# Nanobody design against an AlpA family phage regulatory protein

The starting design was a 126-residue nanobody (VHH) that sat on its target, an AlpA family phage regulatory protein from Marivivens, mainly through CDR2 and CDR3. All structures and binding outcomes here were computed, not measured. Residues are numbered sequentially along each chain, without an antibody numbering scheme.

Target sequence: MRPTRIIRLKEALYRTGYTRAGWYRAMHRDPLFPQPVKLSERCIGFREADIDALIERLTTQAAEGVRDA

Starting nanobody: QVQLVESGGGLVQAGGSLRLSCAASGRTFEDYTVGWFRQAPGKEREIVGAINGMFGSTYYADSVRGRVTISRDYAQNTVYLQMNSLKPEDTAVYYCAAAKVNDDGDIPEPDEYKYWGQGTQVTVSS

Predicted structure:
């Protein structure tokens, strides 16, 4: 198992296909949606493992014909 | 365009508490980081703290850390600055300001705040 990396919001949006608005809505509807990690006083990021898990859920939901964006 | 109006300023005794409000119109706060700034007479404006509207993460300047809390109410489109254990050195005009959330969702540098309220006076007496 590889160590979890931290990725930034821009990369998270790029990998998942979410717009910023879509991310905001999904985050508020889904308690399991990736939550930000505070990297410093001013900066946030996301655990890569949480993003990978989200992508896995999205691809499973797309195969079932349902996607919650 | 977002318009910001501060309220809640006034005269308070040292050691007391005060809650400032920053109400926004036009746009919802999820697209903006809201910063609280203050300017005492003869001094440069300084950041007090900020809250990211999208993620709710907060930043507090060292001079106020542990004494202030920033929170938001999306239904009222309002950001609050709760100040406790007030000192005469906290006497200033307090401003709220907004900056669009940047690509990485960071708390922006002070010069990136584009929209500003008119300010509210806080006076802390000994």
């Amino acid at each position: 198992m590889r160590p979890t990396r931290i990725i930034r919001l821009k990369e998270a949006l790029y990998r998942t296909g979410y717009t910023r608005a879509g991310w905001y809505r999904a985050m508020h509807r889904d308690p399991l949606f990736p939550q930000p990690v505070k990297l410093s006083e001013r900066c946030i990021g996301f655990r890569e493992a949480d993003i990978d898990a989200l992508i896995e859920r999205l691809t499973t939901q797309a195969a079932e014909g349902v996607r919650d964006a | 365009q977002v318009q910001l109006v501060e309220s809640g300023g006034g005269l308070v005794q040292a050691g007391g508490s005060l809650r400032l409000s920053c109400a926004a119109s036009g746009r919802t706060f999820e697209d903006y980081t809201v910063g609280w700034f203050r300017q005492a007479p003869g001094k440069e404006r300084e950041i007090v703290g900020a809250i990211n509207g999208m993620f709710g993460s907060t930043y507090y300047a060292d001079s106020v850390r542990g004494r202030v809390t920033i929170s938001r109410d999306y239904a009222q489109n309002t950001v609050y600055l709760q100040m406790n254990s007030l000192k005469p050195e906290d006497t200033a005009v307090y401003y709220c300001a907004a900056a669009k959330v940047n690509d990485d969702g960071d708390i922006p540098e002070p010069d990136e705040y584009k929209y500003w309220g008119q300010g509210t006076q806080v006076t802390v007496s000994s």

In CDR2, M54 lay against the target's helical R20, W23 and Y24, while F55 occupied a hydrophobic patch formed by target L9, W23, M27, P36, I44 and F46. Binder Y59 rested on target E41 and R42, and the backbone of T58 hydrogen-bonded to target K38. CDR3 ran along the target's basic R8, K10, R20 and R42, held largely by backbone hydrogen bonds and a salt bridge from D106 to target R8. Elsewhere, E30 in CDR1 touched target Y24, and framework R65 paired with target E41, which also lay near the like charge of binder D62.

Trial 1. For V101→M in CDR3, the predicted change in binding was an increase. Valine had made a backbone hydrogen bond to target R20, whereas methionine packed against that residue. Binder D103 also gained a salt bridge to target K10, and D106 lost contact with target C43. A long, flexible, nonpolar side chain may suit the aliphatic stem of the arginine. This variant became the running best.

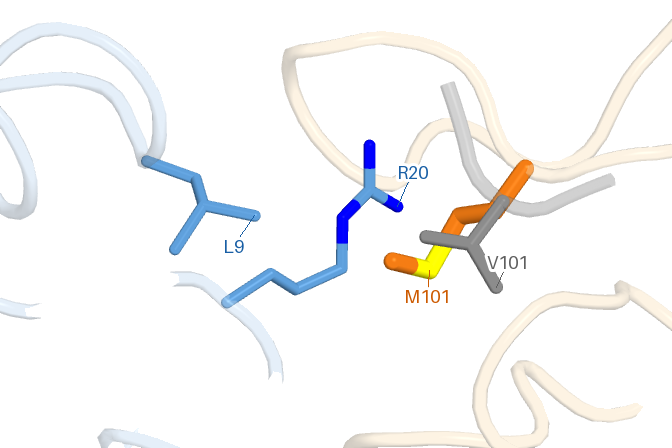
V101→M beside target L9 and R20, with the old side chain in gray, the new one in orange and target residues in blue. Dashes in these pictures mark polar contacts in a single prediction; a bond that most other predictions lack is treated as absent in the text.

Trial 2. With G105→S and E109→D in CDR3, modelled affinity was far lower than that of the running best. G105 had only grazed target L9 and I44, and E109 target R42, yet the variant could not be placed reliably on the target. Losing glycine's backbone freedom may have upset the loop, but the two effects could not be separated. Neither replacement was kept.

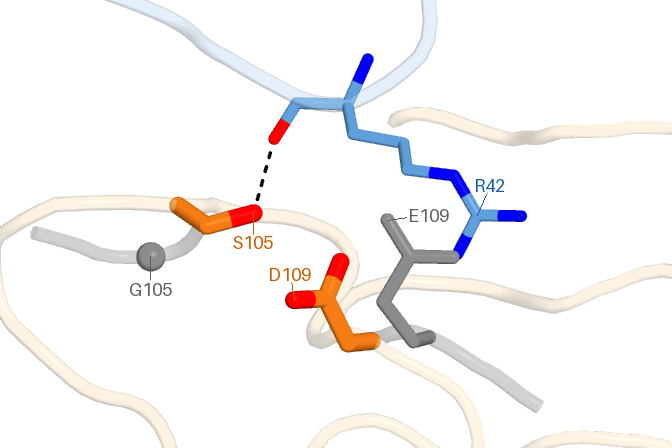
G105→S and E109→D, shown with target R42.

Trial 3. Taken together, G53→L in CDR2 and D104→Y in CDR3 appeared to favor binding in the prediction. Leucine, like glycine, only brushed target Y24. D104 had touched target R8 and hydrogen-bonded to the backbone of L9 and K10; tyrosine gave up those bonds and packed on both R8 and K10, as aromatic rings often do on long basic side chains. Binder D31 gained a salt bridge to target R20, and binder R72 a hydrogen bond to target Y24. Neither replacement could be credited alone, and both were carried forward.

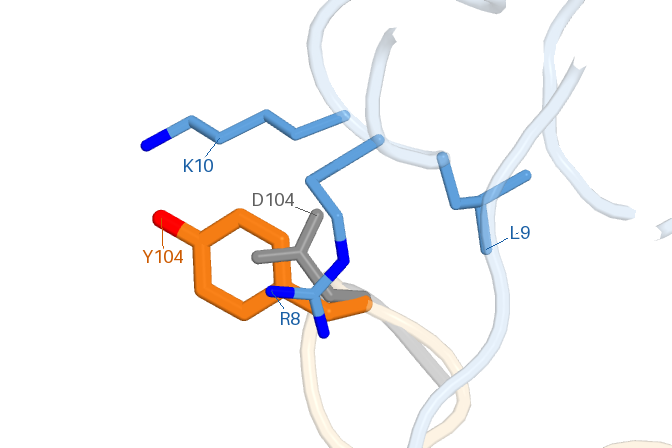
D104→Y beside target R8, L9 and K10.

Trial 4. The computed result of F55→L and Y59→R in CDR2 was a large decrease in binding. No dependable pose was found. Leucine would fill less of the hydrophobic patch than phenylalanine had, and arginine would replace the ring lying on target E41 and R42 with a positive charge close to R42. Either could have been responsible, and both were dropped.

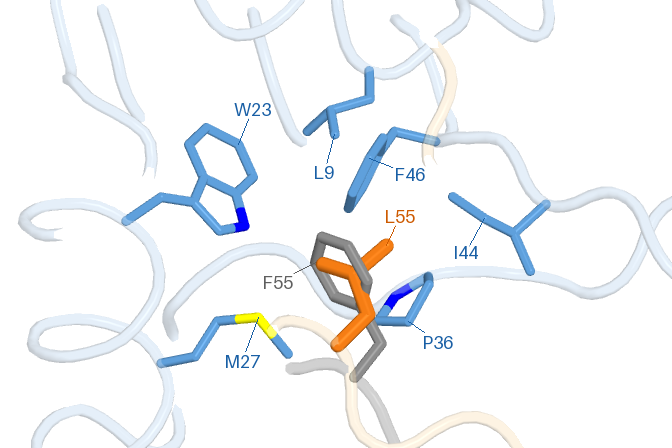
F55→L among target L9, W23, M27, P36, I44 and F46.

Trial 5. The F55→D variant's predicted affinity fell far below that of the running best. Its position on the target was left uncertain. Aspartate removed the ring that had spanned the hydrophobic patch and offered a charge in its place, which would probably be costly to bury. F55 stayed.

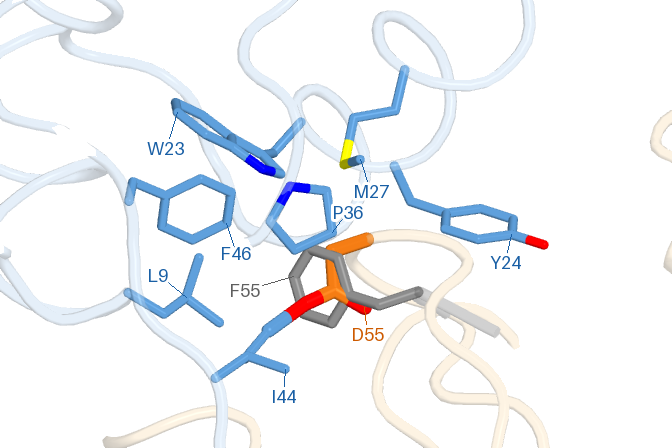
F55→D with target L9, W23, Y24, M27, P36, I44 and F46.

Trial 6. On its own, G105→H appeared to disfavor binding strongly in the model. Glycine had sat just within reach of target L9, R42 and I44, and with histidine there was no convincing complex. This part of CDR3 may need either the small size or the flexibility of glycine, which was retained.

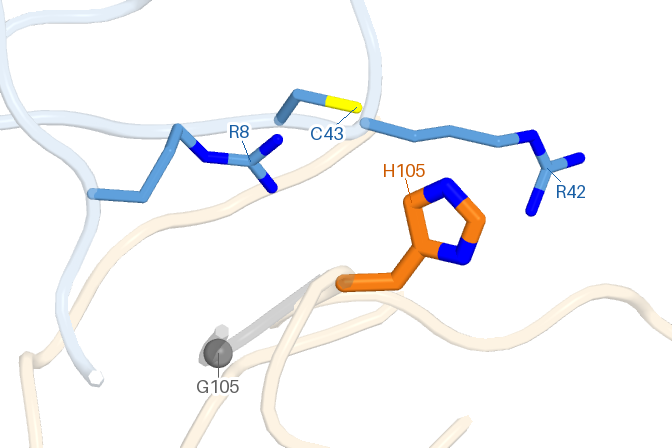
G105→H near target R8, R42 and C43, with the variant laid onto the earlier design's pose.

Trial 7. For D106→E in CDR3, the predicted change in binding was a decrease. Glutamate preserved the salt bridge to target R8 and added contact with C43, while binder D31 lost its bridge to target R20. The extra methylene may have fitted the loop less well, though the contacts gave no clear cause. D106 was kept.

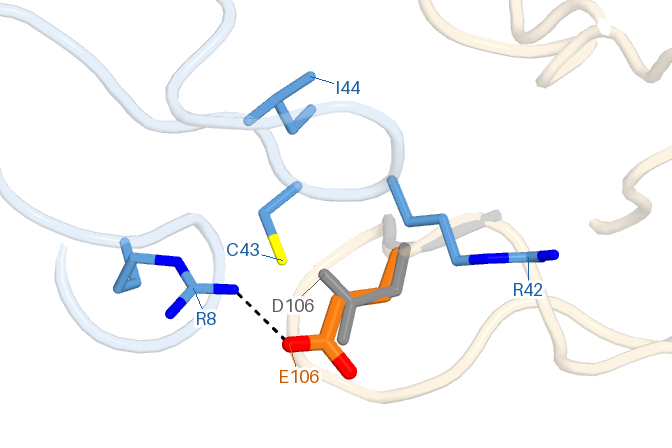
D106→E beside target R8, R42, C43 and I44.

Trial 8. Compared with the running best, the M54→F variant in CDR2 had a higher modelled affinity. Phenylalanine kept methionine's contacts with target R20, W23 and Y24 and also reached M27, so a broad ring seemed to suit this partly aromatic helical face. Binder M101 gained a backbone hydrogen bond to target R20, and D106 touched target C43 again. The gain came despite F55 losing contact with target W23 and the loss of the links from binder D31 and R72 to target R20 and Y24. The replacement was carried forward.

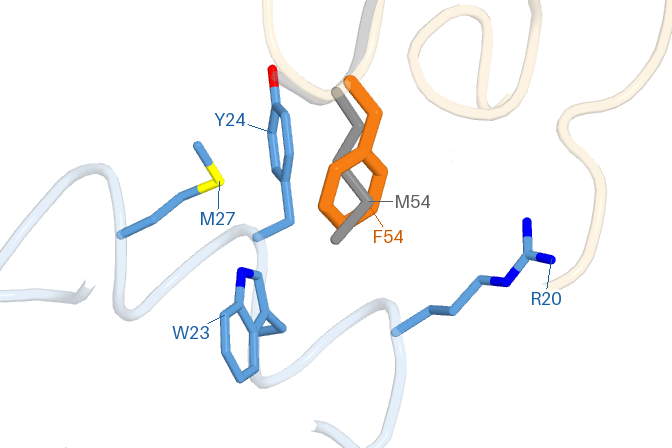
M54→F against target R20, W23, Y24 and M27.

Trial 9. By itself, E30→R in CDR1 appeared about neutral for predicted binding. Arginine lay against target Y24 as glutamate had, suggesting that this contact depended little on the sign of the charge. The running best kept E30.

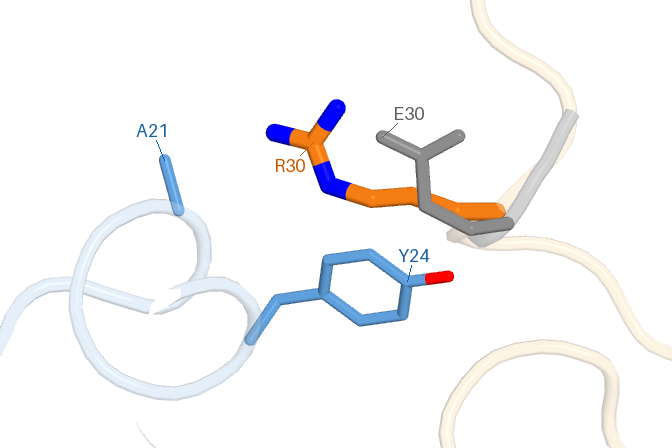
E30→R near target A21 and Y24.

Trial 10. The computed effect of L53→Y in CDR2 was a large drop in binding. Leucine had skimmed target Y24, while tyrosine made no consistent contact. Its neighbor F54 left target R20 and W23 and picked up H28, and new bonds from binder D31 to target R20 and Y24 evidently did not compensate. The bulkier residue probably displaced CDR2 along the helix. L53 stayed.

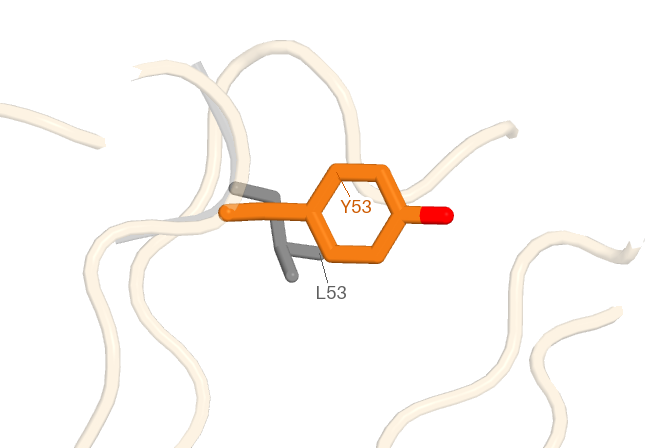
L53→Y, with no target residue close enough to be drawn.

Trial 11. Affinity was predicted to be far lower for F55→Y than for the running best. Phenylalanine had nestled among target L9, M27, P36, I44 and F46, and adding just a hydroxyl left no trustworthy pose. The patch seemingly had no room or no polar partner for it. The replacement was discarded.

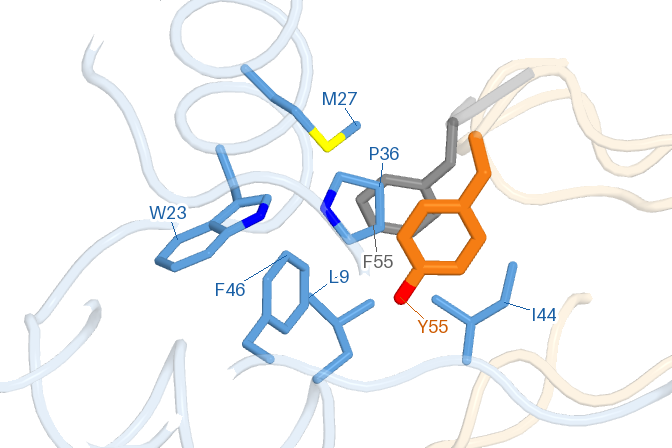
F55→Y among target L9, W23, M27, P36, I44 and F46.

Trial 12. Taken alone, M101→P appeared to weaken modelled binding greatly. Proline still touched target R20 but lost the backbone hydrogen bond to it. Binder F54 came away from target M27, while D106 gained a hydrogen bond to the backbone of target I44. Proline's short, rigid ring may have reshaped CDR3. Methionine was retained.

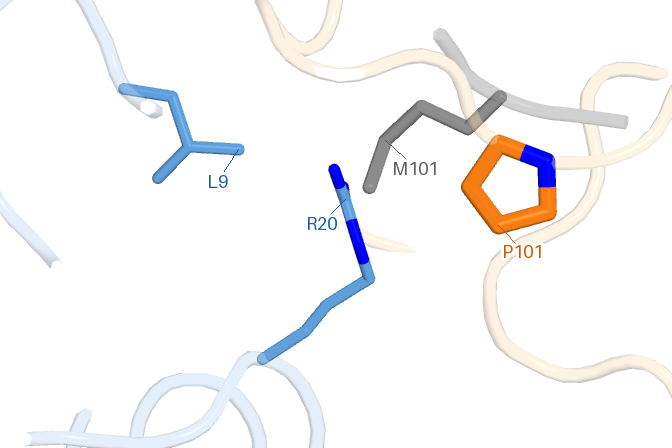
M101→P beside target L9 and R20.

Trial 13. For G105→Y, the predicted change in binding was a large decrease. Where glycine had lightly met target L9 and I44, tyrosine packed on R42 and C43. Binder D103 made new contacts with target R8 and the K10 backbone, and D106 paired with target K38, but T58 lost its hydrogen bond to K38 and M101 lost its hold on target R20. Accommodating the ring apparently shifted the binder, consistent with a need for glycine here. G105 stayed.

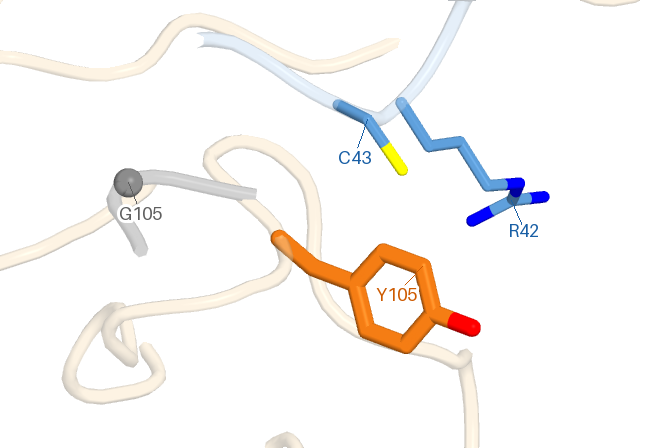
G105→Y beside target R42 and C43, with the old binder laid onto the new pose.

Trial 14. The reversion M101→V had a far lower computed affinity than the running best. Valine kept both the packing and the backbone hydrogen bond with target R20, so those contacts did not explain the result. Binder F54 lost target M27 and Y104 lost target K10, although D31 regained its salt bridge to target R20. Methionine may have helped seat both loops, and it was kept.

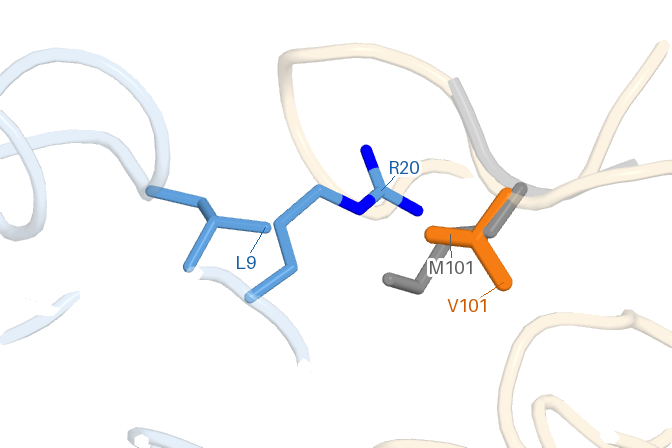
M101→V beside target L9 and R20.

Trial 15. As a pair, F55→W and Y59→L appeared to disfavor predicted binding strongly. Tryptophan covered the same hydrophobic patch and added target W23, while leucine kept target R42 but lost E41. An oversized ring at 55, reduced coverage at 59, or both could have been the cause. Neither was adopted.

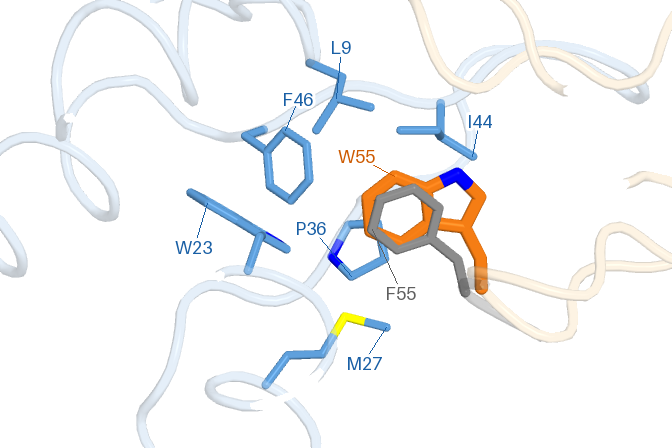
F55→W among target L9, W23, M27, P36, I44 and F46.

Trial 16. The modelled result of Y59→D in CDR2 and D103→V in CDR3 was a steep fall in binding. The variant had no well-defined pose. D103 had formed salt bridges with target K10 and R20, which valine could not, besides packing on K10 and pairing with its backbone. Aspartate at 59 would bring a like charge near target E41. Both changes were plausibly harmful, and the pair was dropped.

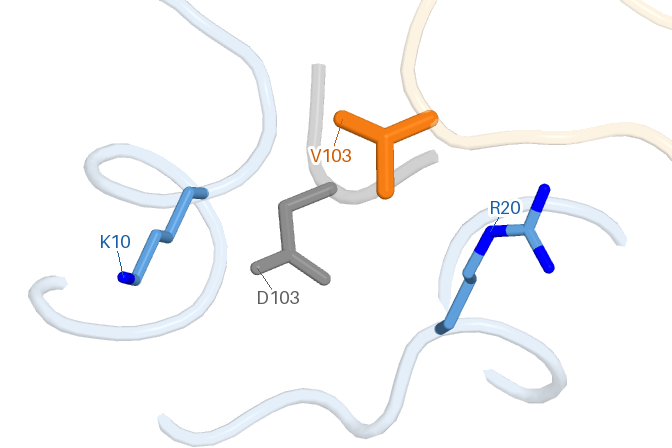
D103→V with target K10 and R20.

Trial 17. With D31→N in CDR1, predicted affinity was about the same as that of the running best. Both residues made only glancing contact with target R20. The charge at 31 thus seemed dispensable, in keeping with a salt bridge that had come and gone across variants. D31 was left in place.

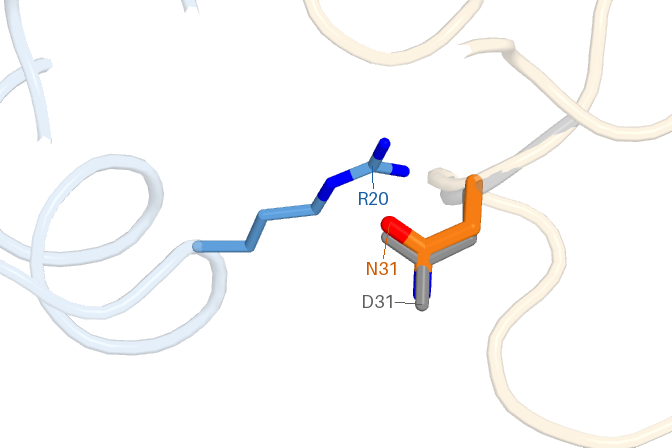
D31→N near target R20.

Trial 18. On its own, M101→Q appeared to be strongly unfavorable for computed binding. Methionine had packed on target R20 and hydrogen-bonded to it through the backbone, but glutamine yielded no reliable complex. Since the two are similar in length, nonpolar character probably mattered as well as reach. M101 stayed.

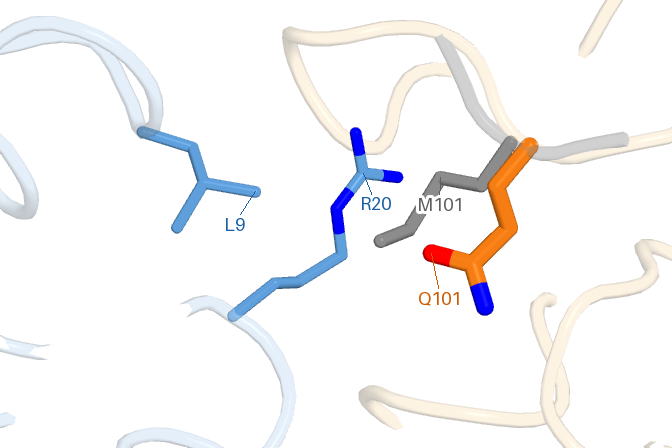
M101→Q with target L9 and R20.

Trial 19. For I107→P and E109→K in CDR3, the predicted change in binding was a large decrease. Proline, which has no amide hydrogen, still packed on target R42 but lost the backbone pairing with it, and P108 lost its hydrogen bond to R42 too. Lysine lacked even glutamate's faint contact with R42 and may have been repelled. Binder M101 and D106 stopped packing on target R20 and C43, while D31, F54 and Y104 gained contacts with target R20, L9 and R8, respectively. The loop seemed to have slipped, though neither replacement could be singled out. Both were dropped.

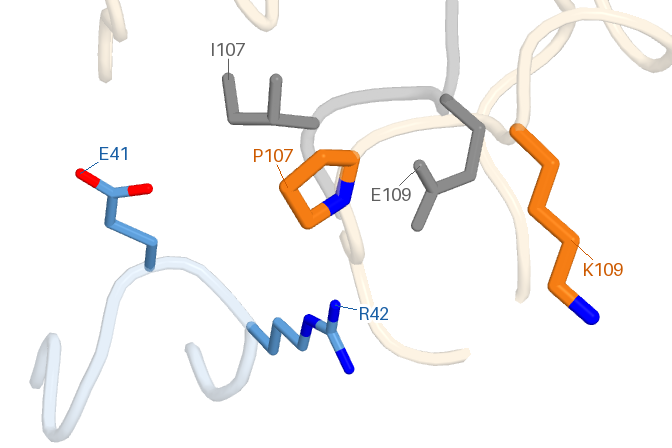
I107→P and E109→K near target E41 and R42.

The overall best was the design from trial 8, carrying G53→L, M54→F, V101→M and D104→Y. It had a confidently modelled interface and was predicted to bind far better than the start.

Final nanobody: QVQLVESGGGLVQAGGSLRLSCAASGRTFEDYTVGWFRQAPGKEREIVGAINLFFGSTYYADSVRGRVTISRDYAQNTVYLQMNSLKPEDTAVYYCAAAKMNDYGDIPEPDEYKYWGQGTQVTVSS

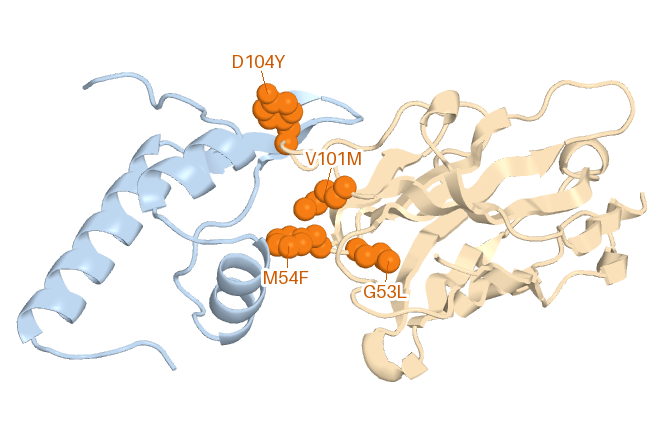
The whole final complex, with the target in pale blue, the binder in pale orange and side chains that differ from the start as orange spheres.

Against this target, the predictions favored two adjacent phenylalanines in CDR2: F54 on the helical face of target R20, W23, Y24 and M27, and F55 in the patch of target L9, M27, P36, I44 and F46. Polar or charged residues at 55 fared badly, as did the pairs containing leucine or tryptophan there. Leucine was accommodated at 53, where tyrosine was not. Y59 on target E41 and R42 was changed only in pairs, all unfavorable, while the T58 backbone and R65 held target K38 and E41 in the best design.

In CDR3, the predictions favored a long, flexible, nonpolar methionine at 101 against target R20, glycine at 105, and aspartate over glutamate at 106 facing target R8. With less certainty, because they were changed only in pairs, they also favored an acidic D103 between target K10 and R20, an aromatic Y104 over target R8 and K10, and a residue at 107 able to pair its backbone with target R42. Charge at binder positions 30 and 31 mattered little. The changes to avoid were polarity in the hydrophobic patch, bulk at 105, a bulky ring at 53, and proline where CDR3 hydrogen-bonded through its backbone.